What a nanobody needs to hold a ChlI/MoxR AAA lid domain

The target is a ChlI/MoxR AAA lid domain-containing protein from Actinomycetes.

Target sequence: MQPVLDADGLRRAQAAVREVRVGADVLAYMVDLARATRRSPSVQLGVSPRGSTSLLAASRAWAWLSGFDAVTPDHVQEMVLPVLRHRIALRPEAELEGVSVDAVLRGVMAQVQVPI

Starting nanobody, numbered like the target sequentially along the chain shown: EVQLVESGGGLVQAGDSLRLSCTASGRTLSDFYVAWFRQAPGKEREFVSVIVPELDGTDYADSVRGRFSISADSAKNTVYLQMNSLKPEDTAVYYCAVPQYASSSSLRSPEFFTHWGQGTQVTVSS

In silico complex, binder last:
Amino acid sequence: MQPVLDADGLRRAQAAVREVRVGADVLAYMVDLARATRRSPSVQLGVSPRGSTSLLAASRAWAWLSGFDAVTPDHVQEMVLPVLRHRIALRPEAELEGVSVDAVLRGVMAQVQVPI
Amino acid sequence: EVQLVESGGGLVQAGDSLRLSCTASGRTLSDFYVAWFRQAPGKEREFVSVIVPELDGTDYADSVRGRFSISADSAKNTVYLQMNSLKPEDTAVYYCAVPQYASSSSLRSPEFFTHWGQGTQVTVSS
Repeated sequence: MQPVLDADGLRRAQAAVREVRVGADVLAYMVDLARATRRSPSVQLGVSPRGSTSLLAASRAWAWLSGFDAVTPDHVQEMVLPVLRHRIALRPEAELEGVSVDAVLRGVMAQVQVPI
Repeated sequence: EVQLVESGGGLVQAGDSLRLSCTASGRTLSDFYVAWFRQAPGKEREFVSVIVPELDGTDYADSVRGRFSISADSAKNTVYLQMNSLKPEDTAVYYCAVPQYASSSSLRSPEFFTHWGQGTQVTVSS
């Protein structure tokens, strides 16, 4: 398997990703999603501030890969499951009842108001 | 309950700098979106700046962009507004504000914010 980018190409892509704009309303949306996981009754440990930072970084990269110069709420929503599913611990009772982390995250996305 | 206290206002001349502070008690400011608004005599409150501390996100009104800078110091539970190149038009009472929990409403709207400080007067003479 050949690498897609050399070291210089990777550095340029990383710099371009950092220039993708994220409005304060979209940043607040990411924080609201993380906070909602912390309040979910099925969740023992919700998404930490590090998890919010990971969501931001992934959303920026996804927007850039998608050809955008700014993060939209749709980019954030597409990153919620892959980024956050590993950053939540369910209560044992919820696991026994068949609750999944993905179901919790989908519920959070439905509850938290999406910025315009 | 969260309580907000602004400080750092005063009388300065055009071109001077001031740094305003907003210190919270009762709650950690990193739990909130913290905004500065200002109100000139006879005018409605207008948005100045906002910070999303968890992600270090900031936004500014066009009239202050490039001159004002918002920042947070979590150790002191304080948000700062550094105001450079002050103009007489910047004369106003400056308020800091936080919401209880964010809706998707604009962070630039006063209606988004539920808790306000008492305000600090900034006066810029020509």

Nothing here was measured in a lab: the structures are predicted, and each effect is called from a structure prediction model's score for the interface.

What happens when two small residues in the binder's first binding loop, CDR1, both become large aromatics, Ser30→Tyr + Asp31→Tyr? The pair ranks far lower than the starting design, which remains the incumbent. In the start, the backbones of Ser30 and Asp31 each hydrogen-bond to the target's Arg35. With two tyrosines, the model no longer settles on a binding pose it trusts, so the new contacts can't be read. One plausible reason is bulk: two big rings may not fit where small side chains sat.

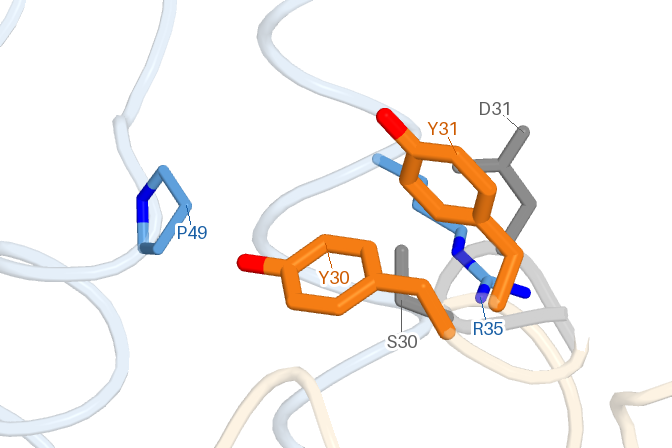
Ser30→Tyr and Asp31→Tyr near the target's Arg35 and Pro49, with old side chains in gray, new ones in orange and target residues in blue. In every panel, a dashed line is a polar contact in that particular model; some don't hold up in repeat predictions, and the text doesn't count them.

Can CDR2 take a trimmed side chain at one position and a larger one two residues on, Leu55→Val + Gly57→Ile? Predicted binding is much weaker, and the incumbent stays. Leu55 packs against the target's Leu27, Met30, Val31 and Ser52, while Gly57 only grazes Leu27. The variant's pose is too uncertain to show what replaces those contacts. Isoleucine's added bulk at 57 may be hard to accommodate, but the pair doesn't show which substitution does the damage.

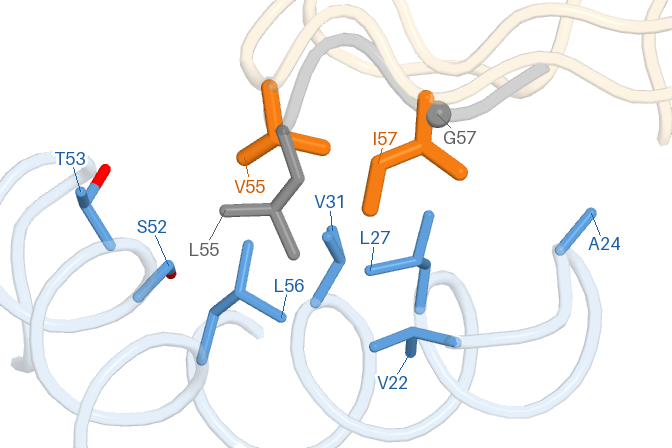
Leu55→Val and Gly57→Ile, laid onto the earlier design's pose, near the target's Leu27, Val31, Ser52 and Leu56.

Would more aromatic surface help, with Glu54→Phe in CDR2 + Leu107→Tyr in CDR3? The double variant falls far behind in the prediction, so the incumbent is unchanged. Glu54 forms a salt bridge with the target's Arg38, hydrogen-bonds to Ser52 and packs on Val31 and Pro49. Leu107 packs on Ala24 and Asp25, and its backbone hydrogen-bonds to Asp25. No trusted pose emerges for the variant. Phenylalanine has no charge to offer Arg38, a likely part of the loss, though the change at 107 may contribute too.

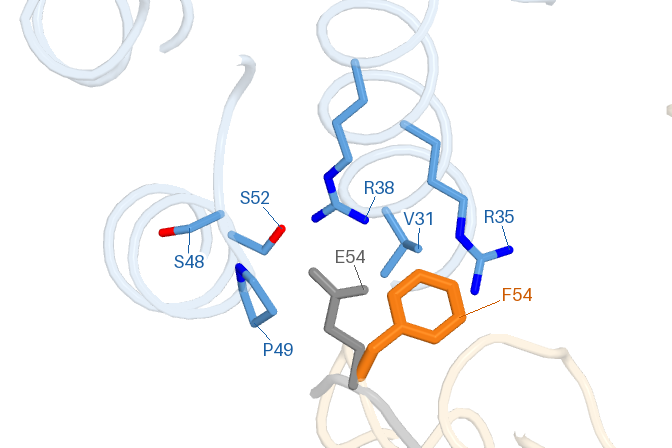
Glu54→Phe, laid onto the earlier design's pose, near the target's Arg35, Arg38, Pro49 and Ser52.

What if position 54 changes alone, to an aromatic that keeps a polar hydroxyl, Glu54→Tyr? It underperforms the incumbent in silico, and glutamate stays. Once more the model gives no pose firm enough to show where the new side chain goes. What is known is what the incumbent had: a negative charge paired with Arg38, plus the contacts with Ser52, Val31 and Pro49. Tyrosine can hydrogen-bond, but it is neutral, so the missing charge is a reasonable explanation.

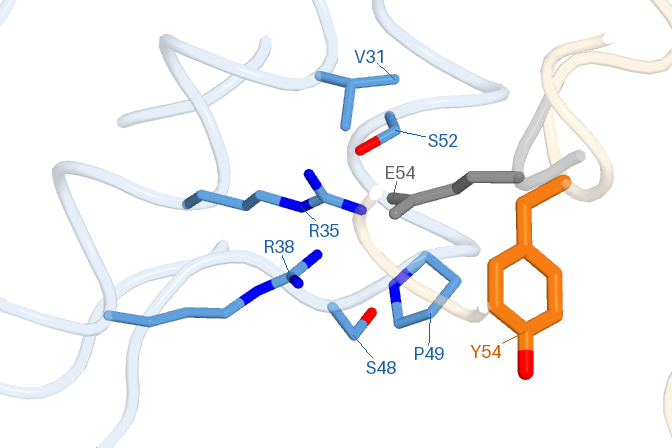
Glu54→Tyr, laid onto the earlier design's pose, near the target's Arg35, Arg38, Pro49 and Ser52.

Do two modest changes in CDR3 matter, Pro99→Val + Ala102→Ser? This pair ranks higher than the incumbent and replaces it, so both substitutions carry forward. Residue 99 has no steady contact with the target before or after. At 102, alanine only brushes the target's Asp32, whereas serine's backbone hydrogen-bonds to it. Elsewhere in the binder, Val50 now packs on Ala24, and Asp59 packs on Gly23 while its side chain hydrogen-bonds to Ala24's backbone. The gain may come from this wider set of contacts, but the credit can't be divided between the two substitutions.

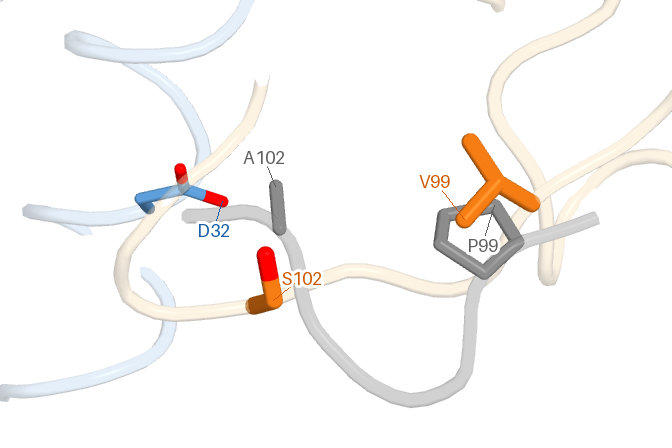
Pro99→Val and Ala102→Ser near the target's Asp32.

Can asparagine stand in at two contact positions, Asp59→Asn in CDR2 + Tyr101→Asn in CDR3? Predicted binding is weaker, and the incumbent holds. Asn59 still packs on Ala24, but its side-chain hydrogen bond moves from Ala24's backbone to Val22's. Tyr101 had packed on Val31 and Arg35; Asn101 keeps no steady contact. Val50's packing and the backbone hydrogen bonds of Ser102 and Ser103 also disappear. Asparagine is probably too small and polar to replace the tyrosine ring, although the change at 59 may share the blame.

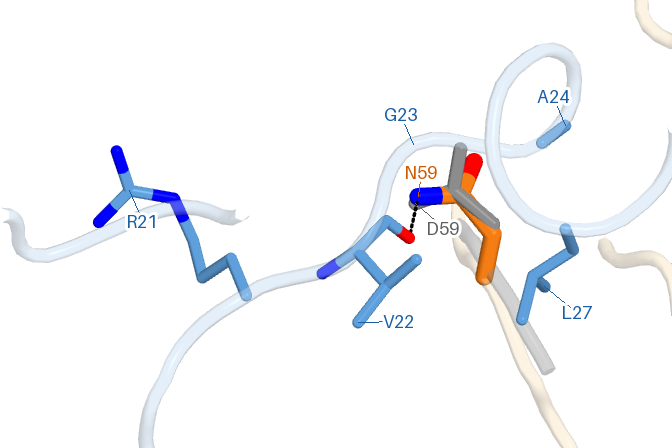
Asp59→Asn near the target's Arg21, Val22, Gly23, Ala24 and Leu27.

How about a rigid residue at 59 and an acid in CDR3, Asp59→Pro + Ser103→Asp? The result is a steep drop in rank, and neither is kept. In the incumbent, Asp59 packs on Gly23 and Ala24 and hydrogen-bonds to Ala24's backbone, while Ser103 and the target's Gln113 share a backbone-to-backbone hydrogen bond. The variant has no dependable pose to compare. Proline's side chain cannot hydrogen-bond as aspartate's does, which may explain part of the fall; the effect of Asp103 is not separated.

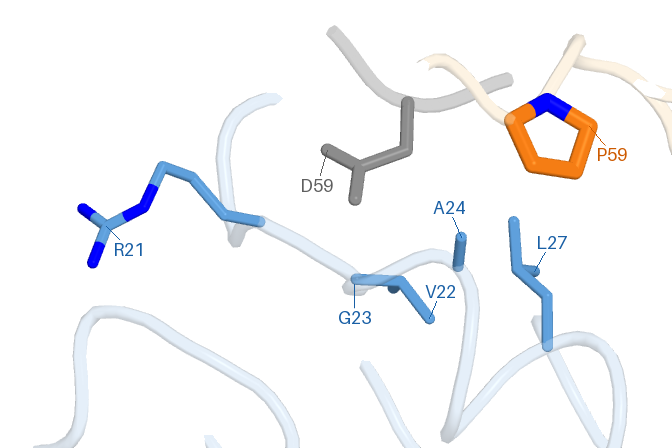
Asp59→Pro near the target's Arg21, Val22, Gly23, Ala24 and Leu27.

What does trimming the CDR2 leucine do by itself, Leu55→Val? It outperforms the incumbent in silico, and Val55 carries forward. Leu55 had packed on Leu27, Met30, Val31, Ser52 and Leu56; Val55 keeps only Val31, Ser52 and Leu56. Fewer contacts with a better ranking is not something the contact list explains. The result does cast suspicion on Gly57→Ile in the earlier pair, though that pair was tried in a different background.

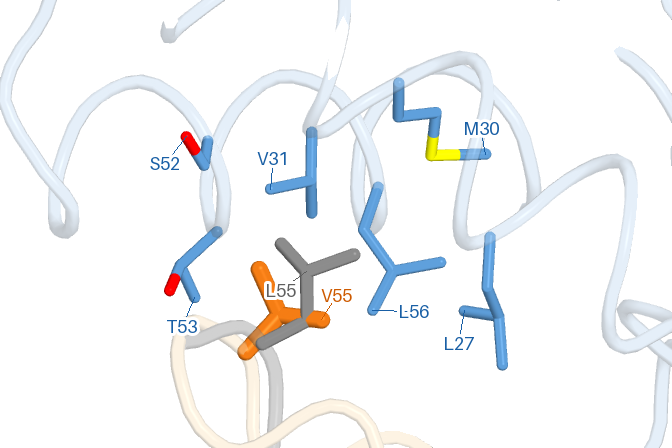
Leu55→Val near the target's Leu27, Met30, Val31, Ser52 and Leu56.

Can CDR1 lose an aromatic while CDR3 gains one, Tyr33→Asp + Leu107→Phe? The pair comes out far behind, and the incumbent remains. Tyr33 packs on Ala28, Val31 and Asp32 and hydrogen-bonds to Asp32 and to Ala28's backbone; Asp33 has no steady contact. Phe107 still packs on Ala24 and Ala28 and adds Leu27, but the backbone hydrogen bond to Asp25 is gone. So is Glu54's salt bridge with Arg35. Losing the tyrosine's broad ring is a likely cause, with Phe107's share unresolved.

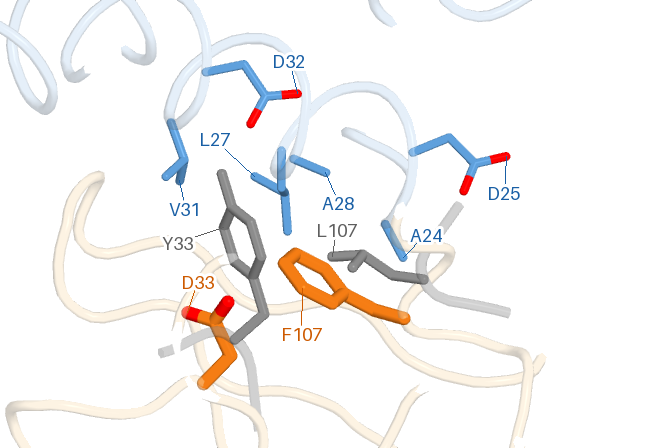
Tyr33→Asp and Leu107→Phe near the target's Ala24, Asp25, Leu27, Ala28, Val31 and Asp32.

Does the CDR2 glycine have room for a polar side chain, Gly57→Asn? It ranks lower than the incumbent, so glycine stays. Gly57 barely reaches Leu27, while Asn57 packs on both Leu27 and Leu56. More contact, then, does not bring a better prediction. The site may simply favor having no side chain, which would also fit the poor showing of the pair containing isoleucine here.

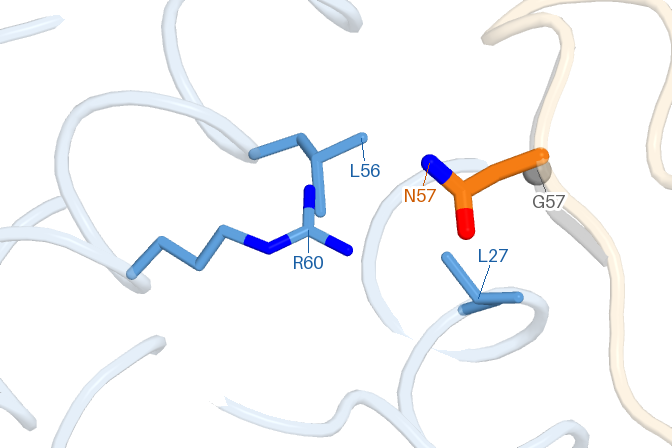
Gly57→Asn near the target's Leu27, Leu56 and Arg60.

Would a greasy residue serve better in CDR3, Ser105→Leu? Predicted binding is weaker, and the substitution is dropped. Ser105 hydrogen-bonds to the target's Asp32; Leu105 merely skims Asp25. Asp59's packing on Gly23, Tyr101's on Arg35 and Ser102's backbone hydrogen bond to Asp32 are lost as well. Leucine's side chain cannot hydrogen-bond to an acidic partner, which plausibly accounts for some of the decline.

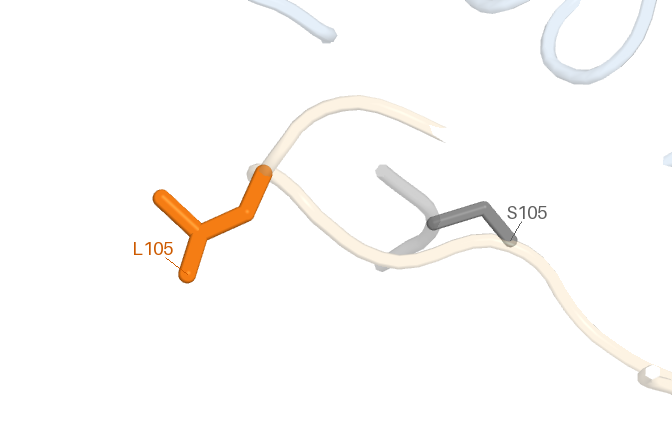
Ser105→Leu, with the old binder laid onto the new pose; no target residue is close enough to be drawn.

Can the binder do without two tyrosines at once, Tyr33→Pro in CDR1 + Tyr101→Leu in CDR3? The variant comes out behind, and both tyrosines stay. Pro33 makes no steady contact, losing everything Tyr33 did at Ala28, Val31 and Asp32. Leu101 gives up Arg35 packing and the contacts with Arg39, but packs on Ala28 and Val31 and gains a backbone hydrogen bond to Arg35. Glu54 also loses its hydrogen bond to Ser52. Since Leu101 finds new partners, the missing ring at 33 is the likelier weakness, but the pair does not prove it.

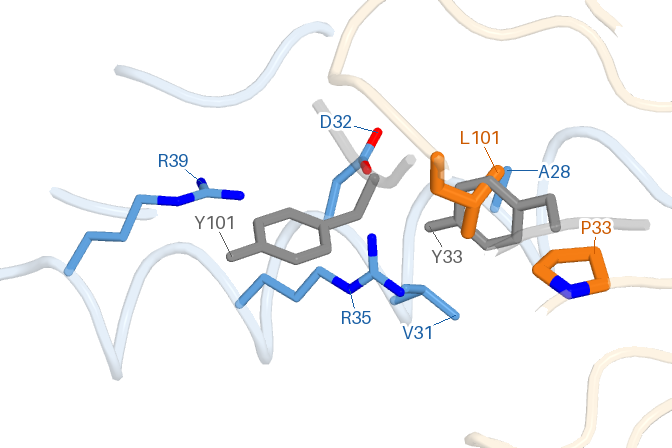
Tyr33→Pro and Tyr101→Leu near the target's Ala28, Val31, Asp32, Arg35 and Arg39.

Does a slightly larger polar residue change anything next door, Ser106→Asn? The prediction is about level with the incumbent, and serine is retained. Both side chains only just reach the target's Asp25. With so little contact on either side of the change, a neutral result is unsurprising.

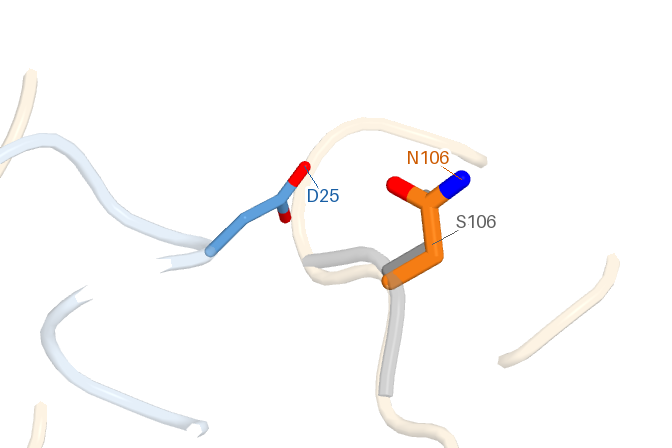
Ser106→Asn near the target's Asp25.

What about a near-identical swap beside CDR1 and a proline in CDR3, Thr28→Ser + Ser103→Pro? This pair outperforms the incumbent in silico, and both substitutions carry forward. Residue 28 has no steady target contact in either form. Ser103's backbone hydrogen bond with Gln113 disappears, and Pro103 only grazes Asp32. Tyr33 loses its hydrogen bonds, Val50 loses its packing on Ala24, and Arg65 now packs on the target's Arg21, a neighbor of like charge. These contacts don't explain the improvement, and neither substitution can claim it alone.

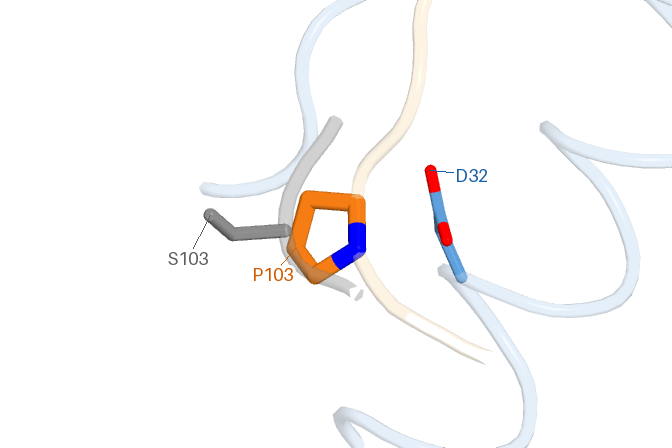
Ser103→Pro near the target's Asp32, with the old binder laid onto the new pose.

Can two charged residues at the edge of the contact be neutralized, Asp56→Gly in CDR2 + Arg108→Val in CDR3? The pair ranks far lower, and the incumbent stays. Residue 56 lightly touches Thr53 and Leu56 in both versions, and residue 108 lightly touches Ala24 in both. Val55 even gains packing on Val31 and a backbone hydrogen bond to Thr53. The contacts give no reason for so large a fall.

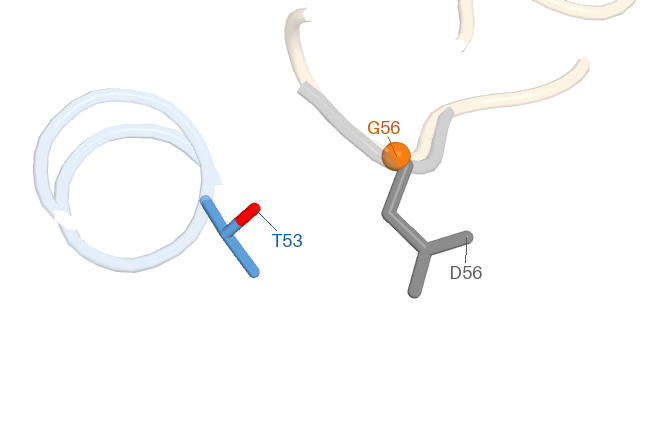
Asp56→Gly near the target's Thr53.

Is the arginine change enough to cause trouble alone, Arg108→Val? It is: predicted binding is again much weaker, and Arg108 stays. The light touch on Ala24 persists, Glu54 gains a salt bridge with Arg35, and Val55 packs on Val31, so the visible contacts still don't explain the loss. This variant shows that Arg108→Val suffices for a large drop, leaving the effect of Asp56→Gly unknown.

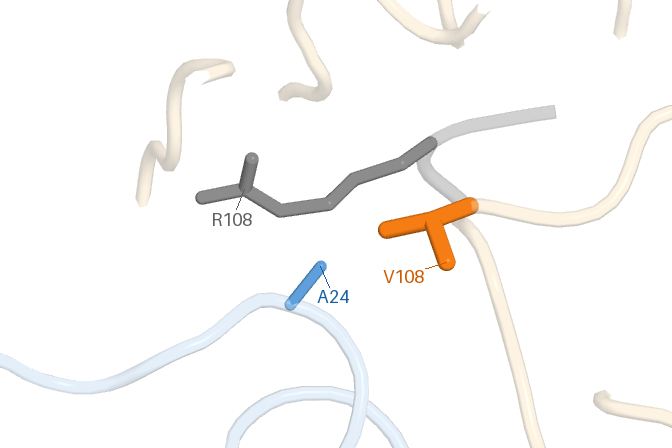
Arg108→Val near the target's Ala24.

The overall best is therefore the design carrying Thr28→Ser, Leu55→Val, Pro99→Val, Ala102→Ser and Ser103→Pro. It ranks far higher than the start in the prediction, with a confidently modelled interface.

Final nanobody: EVQLVESGGGLVQAGDSLRLSCTASGRSLSDFYVAWFRQAPGKEREFVSVIVPEVDGTDYADSVRGRFSISADSAKNTVYLQMNSLKPEDTAVYYCAVVQYSPSSSLRSPEFFTHWGQGTQVTVSS

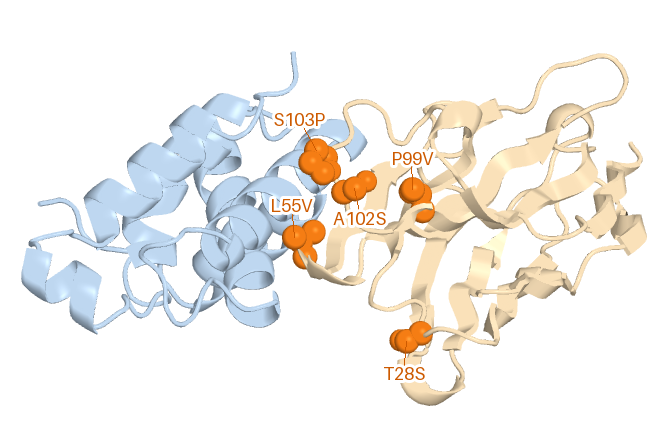
The whole final complex, with the target in pale blue, the binder in pale orange and the side chains that differ from the start as orange spheres.

What does this target want from a binder? The predictions favor an acid at 54, facing Arg38 and Ser52: tyrosine alone ranks lower, and phenylalanine fails within a pair. They favor a compact hydrophobic valine at 55, against Ser52 and Leu56, and glycine at 57, where added side chains are best avoided. Keeping Tyr33 against Ala28 and Val31, Tyr101 against Val31 and Arg35, and Asp59 at Gly23 and Ala24 looks sensible, but their replacements were tested only in pairs. The same doubt covers Leu107, which packs on Ala24 and Ala28, and the paired tyrosines at 30 and 31.

In CDR3, a small polar serine is favored over leucine at 105, while 106 accepts serine or asparagine about equally. Arg108 should stay, even though its contacts don't show why. Val99 with Ser102, and Ser28 with Pro103, are favored as pairs, not as proven individual gains. The broader lesson is to match charge and shape to each spot rather than to count contacts: in these predictions, Val55 improves the ranking with fewer contacts, and Asn57 lowers it with more.